A lysine on a short loop between two helices, with two arginines just beyond it, marks this site on holo-[acyl-carrier-protein] synthase from Streptococcus pneumoniae serotype 4. The binder is an antibody Fv. Nothing here has been assayed: all structures and effects on binding are a model's predictions.

Target sequence: MIVGHGIDIEELASIESAVTRHEGFAKRVLTAQEMERFTSLKGRRQIEYLAGRWSAKEAFSKAMGTGISKLGFQDLEVLNNERGAPYFSQAPFSGKIWLSISHTDQFVTASVILEENHES

Starting Fv: VH: EVQLVQSGAEVKKPGSSVKVSCKASGYTFTIYIISWVRQAPGQGLEWMGEIDPAIGKAYYAQKFQGRVTITADESTSTAYMELSSLRSEDTAVYYCARFGYGDSGLAYWGQGTLVTVSS VL: NFMLTQPHSVSESPGKTVTISCTRSSGSIGRDGVQWYQQRPGSAPTTVIYRNTERPSGVPDRFSGSIDSSSNSASLTISGLKTEDEADYYCQSIDFDTNDVVFGGGTKLTVL

Backbone model:
């Protein structure tokens, strides 16, 4: 049973500006493991990675419906599985979390669906 | 300690293919991009392309698009570069190199693999 | 894509200072980071400068990197030249949009 859905869209230019203007912005958004990956990337792909993780974490917060003040970015971690697809490796939800991230040259978007095995 | 160990030198005929291996150790293979760079005798460094093992996606320099294939095998922590339709101009030392932590550029280099193309 | 242009060769006497330039044809130098590599004959390149000005551990402080926005160029400066500094030097940056790695043509440093 689907119990939540959230989406988020971000401008890549806004994320790039945040990294440039605010020392430690990426470190506040990314876990240590995500940060290691971030620093191994370069150019536009580095910004897309950060924007994608930001968008995924925002979409998760919306799907939970609890307000983002109760969730920190460090409580959420998004890694890639063996097929290269993004997934939440760390999140305060015990059911299935479905994640998709897509981007253009200008925007990134993420969609999160929360699903519980529950008979009603 | 991060190490990149490449396969041995090869002698090839024009029109054939070569596949060079690069075995990585000392780090989590899927976190870092591996680039391939070649150097013809007496010439400069030339970037050929790279692979992101985390997502299994390769990217190629325009010059080599259609002739080069870069792959990775996570189970053996090994990257591969295959160059097809070899010409005498492809005689070079071929390097694999890994990006370093913290935007440090190409911090780790393999020992190089000499590929000689002659008839 | 942009190009990175280096002088073909430079030479200087032991104990002196040499500067190797790296001029970018389009887009701002240094925005995407400039690396410098040293390559001795028969060996793989090694990093001497990254992110425009940073030295890896083990690289002597007589190696320094700088950016000149007015000429759109990066420079590698080696002070107190030693005969062991005789090598080829390459600058490198990336194309932000394509993620291509771009090398300069290389500079042969001779220590006379």
């Amino acid at each position: 049973m689907i119990v939540g859905h959230g989406i988020d869209i971000e401008e890549l230019a806004s994320i790039e500006s945040a990294v440039t203007r605010h020392e430690g912005f990426a470190k506040r958004v990314l876990t240590a493991q995500e940060m290691e990956r971030f620093t191994s990337l370069k150019g536009r792909r580095q910004i897309e990675y950060l924007a994608g993780r930001w968008s995924a974490k925002e979409a998760f917060s919306k799907a939970m419906g609890t307000g983002i003040s109760k969730l920190g970015f460090q409580d959420l971690e998004v890694l890639n599985n063996e097929r290269g697809a993004p997934y939440f490796s760390q999140a305060p939800f015990s059911g299935k979390i479905w994640l998709s991230i897509s981007h253009t040259d200008q925007f990134v978007t993420a969609s999160v669906i929360l699903e519980e095995n529950h008979e009603s | 300690e991060v190490q990149l160990v490449q396969s041995g030198a090869e002698v090839k005929k024009p029109g054939s293919s070569v596949k060079v291996s690069c075995k990585a150790s000392g780090y989590t293979f899927t976190i870092y991009i591996i680039s391939w760079v070649r150097q013809a005798p007496g010439q400069g460094l030339e970037w050929m392309g790279e692979i992101d093992p985390a997502i299994g996606k390769a990217y190629y320099a325009q010059k080599f698009q259609g002739r080069v294939t870069i792959t990775a095998d996570e189970s053996t922590s090994t990257a591969y570069m295959e160059l097809s339709s070899l010409r005498s101009e492809d005689t070079a030392v071929y390097y694999c190199a890994r990006f370093g932590y913290g935007d440090s550029g190409l911090a780790y280099w393999g020992q190089g693999t000499l590929v000689t193309v002659s008839s | 894509n942009f190009m990175l242009t280096q002088p073909h060769s430079v030479s200087e006497s032991p104990g002196k200072t040499v500067t190797i330039s790296c001029t970018r044809s389009s887009g701002s130098i240094g925005r995407d980071g400039v690396q410098w590599y040293q390559q001795r004959p028969g060996s793989a390149p090694t990093t001497v400068i990254y992110r425009n000005t940073e030295r890896p551990s083990g690289v002597p402080d007589r190696f320094s990197g700088s950016i000149d926005s007015s000429s759109n160029s990066a420079s590698l400066t080696i002070s107190g030249l030693k005969t062991e500094d005789e090598a080829d030097y390459y600058c490198q940056s990336i194309d932000f949009d394509t993620n291509d790695v771009v090398f300069g043509g290389g500079t042969k440093l001779t220590v006379l």

Residues are numbered sequentially along each chain, not by an antibody scheme. At the start, heavy-chain Glu50 forms salt bridges with that lysine, target Lys42, and with target Arg45, while light-chain Phe96, Asp97 and Asn99 line the same stretch. Heavy-chain Ile31 and Tyr32 lie along the target helix carrying Glu36, Arg37 and Ser40, and heavy-chain Asp52 pairs with that arginine. Each candidate is built on, and compared with, the best design so far, called the template.

## Candidate 1: heavy-chain 54, light-chain 99

Heavy-chain Ala54Glu with light-chain Asn99Asp is predicted to bind about as well as the template, which stays unchanged. In CDR-H2, the glutamate rests against target Arg37 and Asn80, which alanine only grazes. In CDR-L3, the aspartate adds a salt bridge to target Arg45 and hydrogen bonds to the backbone of Arg44 and Arg45. Heavy-chain Ile55, however, loses its packing against target Gly84. The cost of stripping water from the new charges may offset the gains.

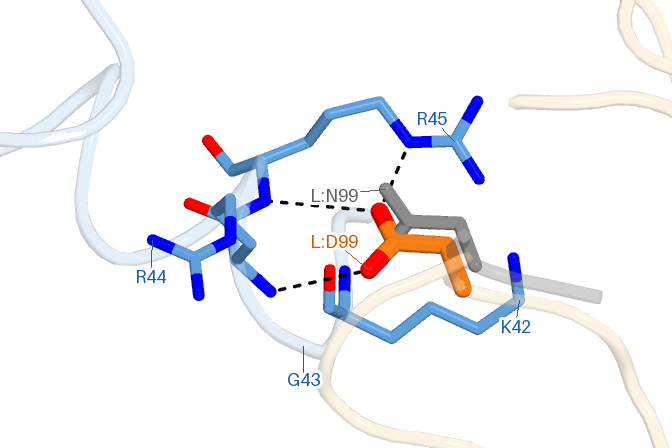
Light-chain Asn99Asp, with the old side chain gray, the new one orange, and target Lys42, Gly43, Arg44 and Arg45 blue. In every panel, a dashed line is a polar contact in that particular model; the text counts only contacts that most of the models share.

## Candidate 2: heavy-chain 54 and 99

With heavy-chain Ala54Gln and Phe99Gln, the Fv is predicted to bind slightly better and becomes the template. Gln54 reaches target Arg37 and Asn80, and its neutral amide hydrogen-bonds to the arginine. In CDR-H3, position 99 trades an aromatic contact with target Lys42 for contact with Ser40. The new hydrogen bond plausibly helps, but this pair cannot assign the gain to either substitution.

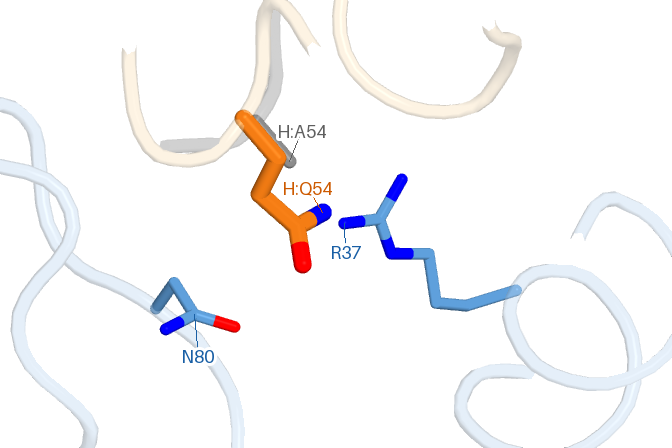
Heavy-chain Ala54Gln beside target Arg37 and Asn80.

## Candidate 3: heavy-chain 56

Heavy-chain Gly56Arg is predicted to bind better and is carried forward. The glycine in CDR-H2 has no lasting contact with the target, whereas arginine is long enough to donate a hydrogen bond to the backbone of target Glu82. Extending the interface to this loop seems to outweigh a lost hydrogen bond between the backbone of light-chain Asn99 and target Lys42.

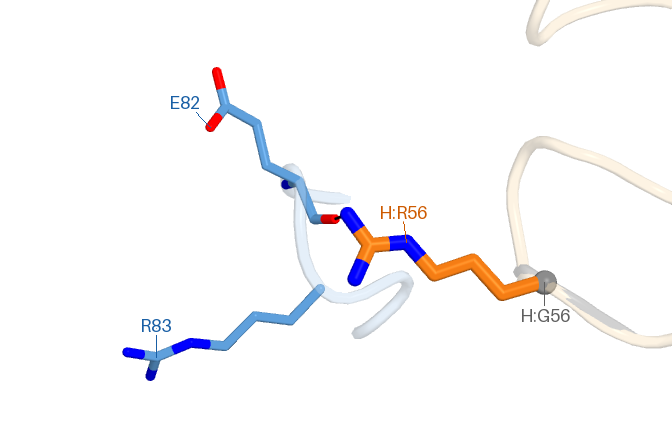
Heavy-chain Gly56Arg with target Glu82 and Arg83.

## Candidate 4: heavy-chain 31 and 32

Combining heavy-chain Ile31Trp and Tyr32Thr gives a candidate predicted to bind worse, so it is set aside. In CDR-H1, tryptophan spreads across target Gln33, Glu36 and Arg37, but its backbone no longer bonds to Arg37. Threonine keeps tyrosine's contact with target Ser40 and lacks its hydrogen bond to Glu36. Light-chain Arg31 also loses a salt bridge to target Glu16. New contacts elsewhere, including heavy-chain Tyr101 bonding to target Glu36, apparently do not compensate.

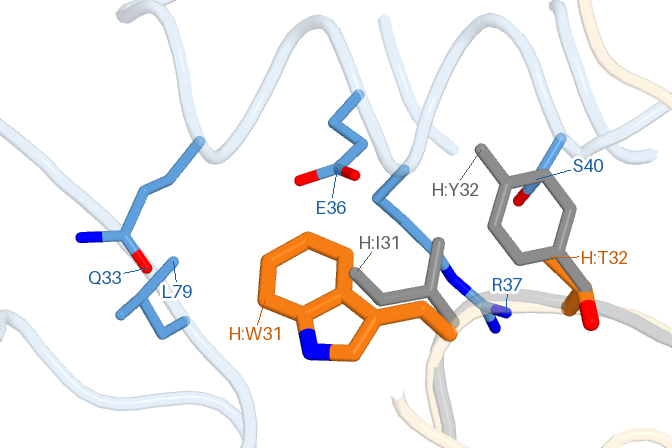
Heavy-chain Ile31Trp and Tyr32Thr with target Gln33, Glu36, Arg37 and Ser40.

## Candidate 5: heavy-chain 31

On its own, heavy-chain Ile31Asn is predicted to bind worse and is not kept. Asparagine retains the backbone hydrogen bond to target Ser40 but loses the one to Arg37, along with isoleucine's packing against Glu36. Heavy-chain Arg56 also releases target Glu82. A branched, nonpolar side chain may seat CDR-H1 on the helix better than an amide does.

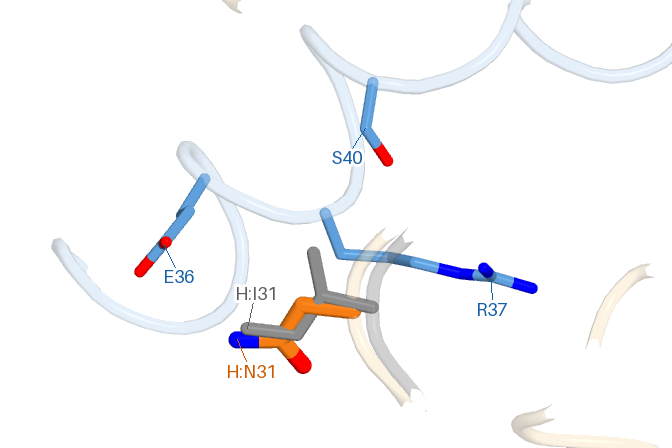
Heavy-chain Ile31Asn near target Glu36, Arg37 and Ser40.

## Candidate 6: heavy-chain 32 and 101

Heavy-chain Tyr32Lys and Tyr101Asn together are predicted to bind worse, and the template stands. Lysine still touches target Ser40 but does not replace tyrosine's hydrogen bond to Glu36, despite its complementary charge. In CDR-H3, asparagine only brushes target Thr39, where the larger ring rests in the template. Either loss could be responsible.

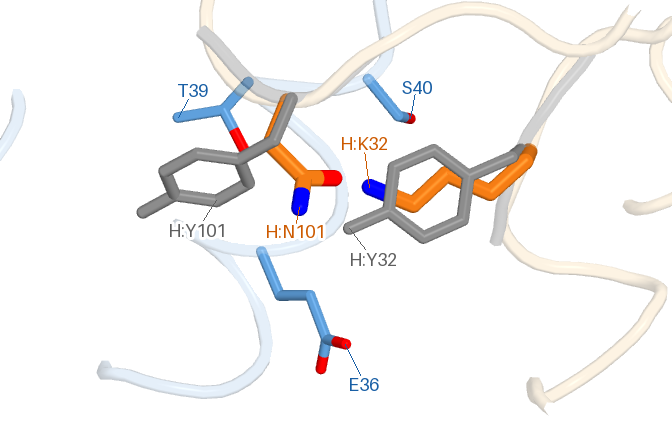
Heavy-chain Tyr32Lys and Tyr101Asn with target Glu36, Thr39 and Ser40.

## Candidate 7: heavy-chain 54

The Fv carrying heavy-chain Gln54Glu is predicted to bind worse, so glutamine stays. Glutamate keeps the packing against target Arg37 and Asn80 and turns the hydrogen bond to Arg37 into a salt bridge. Heavy-chain Asp52 already pairs with that arginine, so a second acid may crowd negative charge for little return. Farther away, target Lys42 exchanges partners and loses its salt bridge with heavy-chain Glu50.

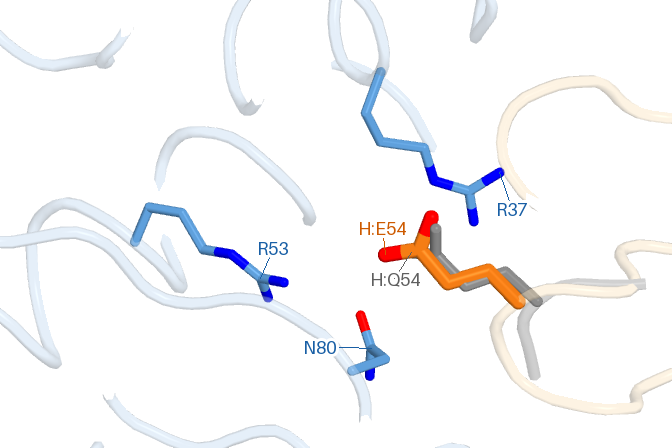
Heavy-chain Gln54Glu with target Arg37, Arg53 and Asn80.

## Candidate 8: light-chain 99

Light-chain Asn99Trp is predicted to bind far worse and is dropped. Asparagine tucks against target Lys42 and Arg45 and hydrogen-bonds to the backbone of Lys42 and Arg44. With tryptophan, the Fv cannot be placed reliably, so its contacts cannot be interpreted. The bulky indole probably does not fit so close to the target's main chain.

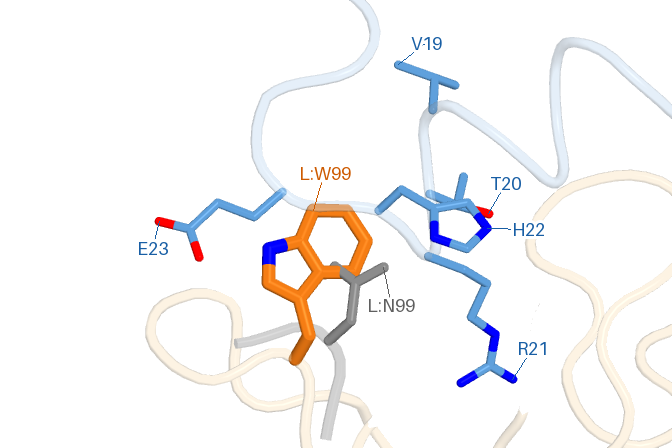
Light-chain Asn99Trp, with the template overlaid on the candidate's pose, near target Val19 through Glu23.

## Candidate 9: heavy-chain 54 and 55

When heavy-chain Gln54Glu is paired with Ile55Asp, the candidate is predicted to bind far worse, and neither is kept. Glu54 again forms a salt bridge with target Arg37 but now leaves Asn80, while Asp55, like the isoleucine, hardly meets the target. Heavy-chain Ile31 and Arg56 lose their hydrogen bonds to target Arg37 and Glu82, respectively. The drop exceeds that of Gln54Glu alone, consistent with too much negative charge around heavy-chain Asp52.

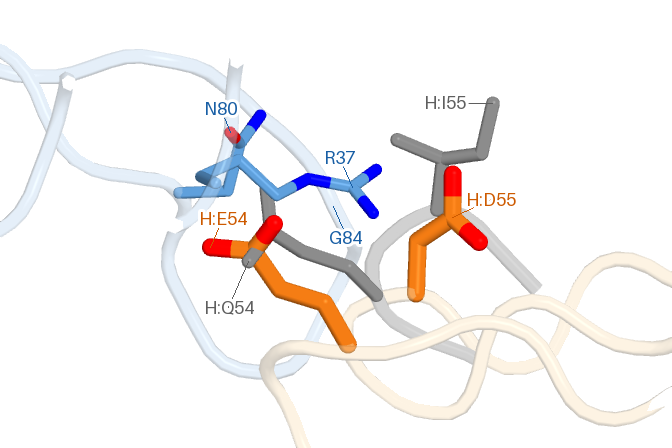
Heavy-chain Gln54Glu and Ile55Asp with target Arg37, Asn80 and Gly84.

## Candidate 10: heavy-chain 31

With heavy-chain Ile31Tyr, the Fv is predicted to bind far worse, and isoleucine remains. Tyrosine keeps contact with target Glu36 and adds a hydrogen bond to Gln33, yet its backbone loses the bond to Arg37. The salt bridge from heavy-chain Glu50 to target Lys42 also disappears. A large ring here may shift the Fv enough to disturb distant contacts.

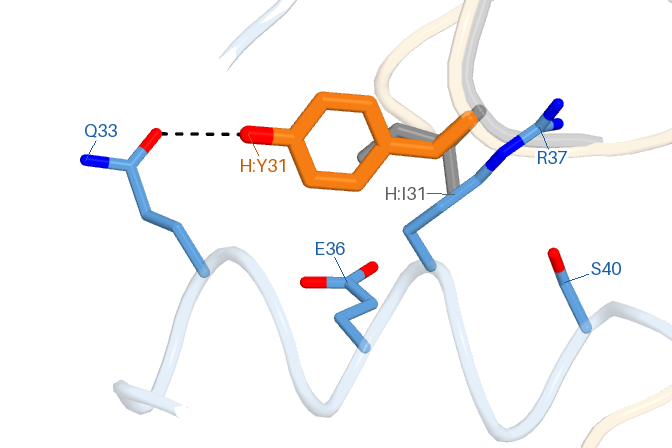
Heavy-chain Ile31Tyr beside target Gln33, Glu36, Arg37 and Ser40.

## Candidate 11: heavy-chain 54, light-chain 99

Heavy-chain Gln54Asn plus light-chain Asn99Asp is predicted to bind worse, leaving the template as it is. One methylene shorter than glutamine, Asn54 still touches target Arg37 and Asn80 but makes no hydrogen bond to the arginine. Light-chain Asp99 again gains a salt bridge to target Arg45, while light-chain Thr98 loses its backbone bond to that residue. The shorter reach is a plausible cause, although neither substitution is tested alone.

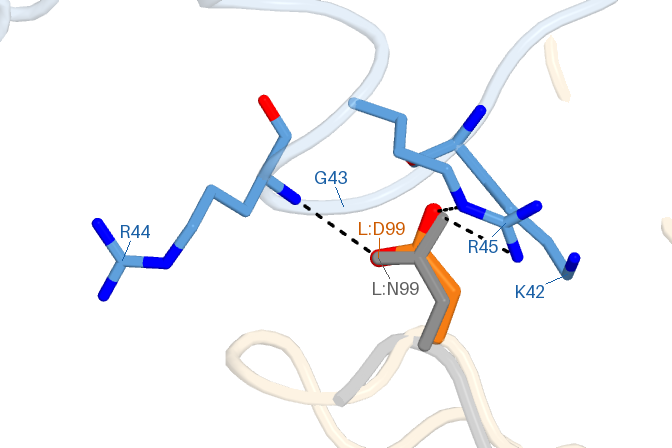
Light-chain Asn99Asp among target Lys42, Gly43, Arg44 and Arg45.

## Candidate 12: heavy-chain 50, light-chain 96

The combination of heavy-chain Glu50Phe and light-chain Phe96Glu is predicted to bind far worse and is discarded. It removes both the acid that pairs with target Lys42 and Arg45 and the ring that covers target Gly43 and Arg44. No trustworthy arrangement of the complex emerges, which suggests that at least one of the original residues anchors the interface.

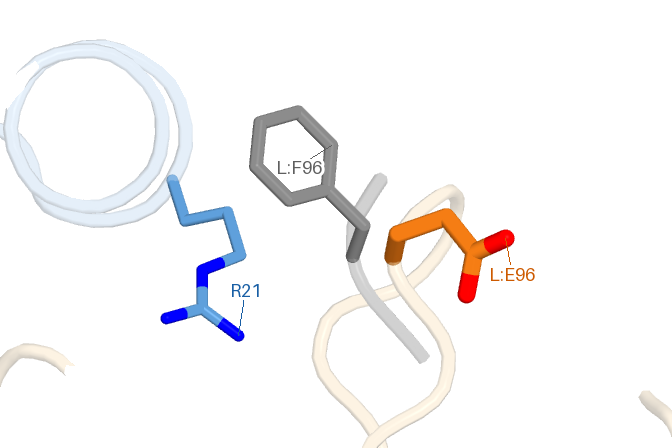
Light-chain Phe96Glu, with the template overlaid on the candidate's pose, near target Arg21.

## Candidate 13: heavy-chain 33 and 103

Heavy-chain Ile33Glu with Asp103Asn is predicted to bind better, and both enter the template. Isoleucine only skims target Leu41, whereas glutamate joins heavy-chain Glu50 in salt bridges to target Lys42 and Arg45. Unlike an acid at heavy-chain 54, this one bridges two positive partners. In CDR-H3, Asn103 gives up aspartate's main-chain hydrogen bond with target Thr39 and makes little contact. The salt bridges are the likelier source of the gain, but the substitutions are not separated.

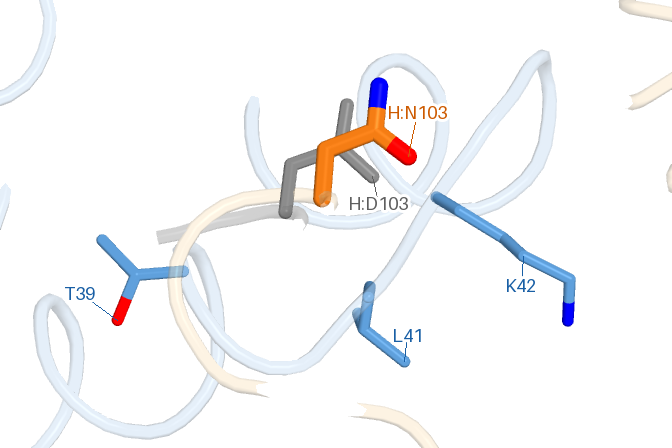
Heavy-chain Asp103Asn with target Thr39, Leu41 and Lys42.

## Candidate 14: light-chain 96

The candidate bearing light-chain Phe96Leu is predicted to bind far worse, so phenylalanine is retained. In the template, the ring spans target Glu16, Gly43, Arg44 and Ile47. Leucine keeps a backbone hydrogen bond to Arg44 but lies against Gly43 alone, and neighbouring light-chain Asp97 loses its packing and backbone bond with target Arg44. The position appears to need a broad, flat surface as well as hydrophobicity.

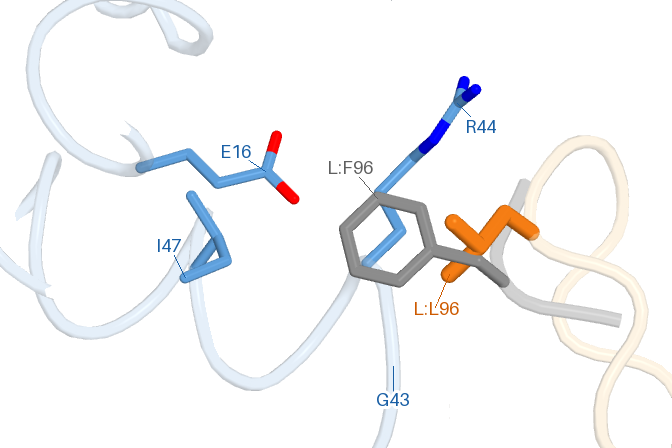
Light-chain Phe96Leu with target Glu16, Gly43, Arg44 and Ile47.

## Candidate 15: heavy-chain 31 and 102

Together, heavy-chain Ile31Asn and Gly102Leu are predicted to bind far worse and are not adopted. Asparagine again loses the packing against target Glu36, though both backbone hydrogen bonds survive this time. Leucine preserves glycine's main-chain bond with target Thr39 and adds packing there, while light-chain Asp97 loses contacts with target Arg44. Ile31Asn probably contributes, given its earlier result, but the local contacts do not explain so large a drop.

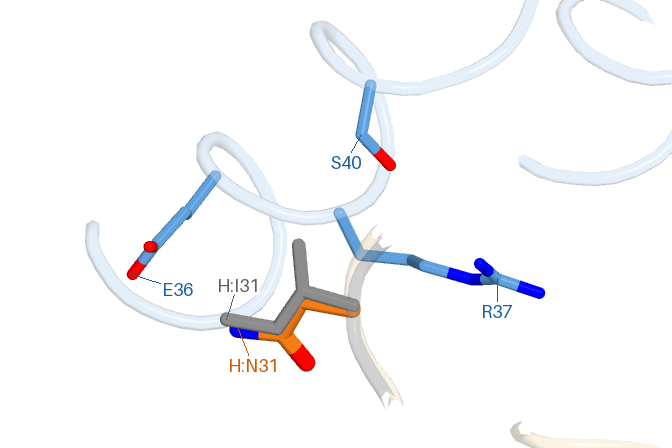
Heavy-chain Ile31Asn alongside target Glu36, Arg37 and Ser40.

## The resulting Fv and the target's preferences

The best design is candidate 13, which is predicted to bind far better than the starting Fv, with a confidently modelled interface. It carries heavy-chain Ile33Glu, Ala54Gln, Gly56Arg, Phe99Gln and Asp103Asn, and its light chain is unchanged.

Final Fv: VH: EVQLVQSGAEVKKPGSSVKVSCKASGYTFTIYEISWVRQAPGQGLEWMGEIDPQIRKAYYAQKFQGRVTITADESTSTAYMELSSLRSEDTAVYYCARQGYGNSGLAYWGQGTLVTVSS VL: NFMLTQPHSVSESPGKTVTISCTRSSGSIGRDGVQWYQQRPGSAPTTVIYRNTERPSGVPDRFSGSIDSSSNSASLTISGLKTEDEADYYCQSIDFDTNDVVFGGGTKLTVL

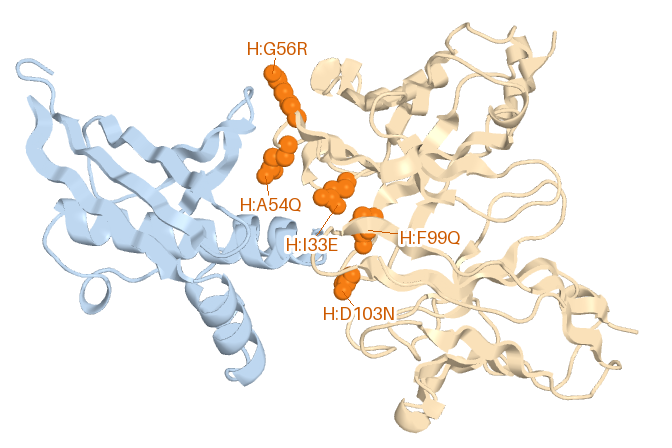
The whole final complex, with the target pale blue, the binder pale orange, and side chains that differ from the start as orange spheres.

The predictions favor surrounding the target's basic stretch, Lys42 to Arg45, with acids at heavy-chain 33 and 50 and light-chain 97, an aromatic ring at light-chain 96, and a small hydrogen-bonding side chain at light-chain 99. Along the target helix from Glu36 to Ser40, they favor heavy-chain Ile31, Tyr32 and Tyr101, with Gly102 supplying a backbone bond. Target Arg37 is best served by heavy-chain Asp52 and a neutral Gln54, while heavy-chain Arg56 extends the interface to the backbone of target Glu82.

They disfavor extra acids at heavy-chain 54 and 55, aromatic rings or asparagine at heavy-chain 31, bulk at light-chain 99, and leucine in place of the ring at light-chain 96. On this target, a new salt bridge or hydrogen bond does not by itself improve predicted binding, so weigh each against the contacts lost across the rest of the interface.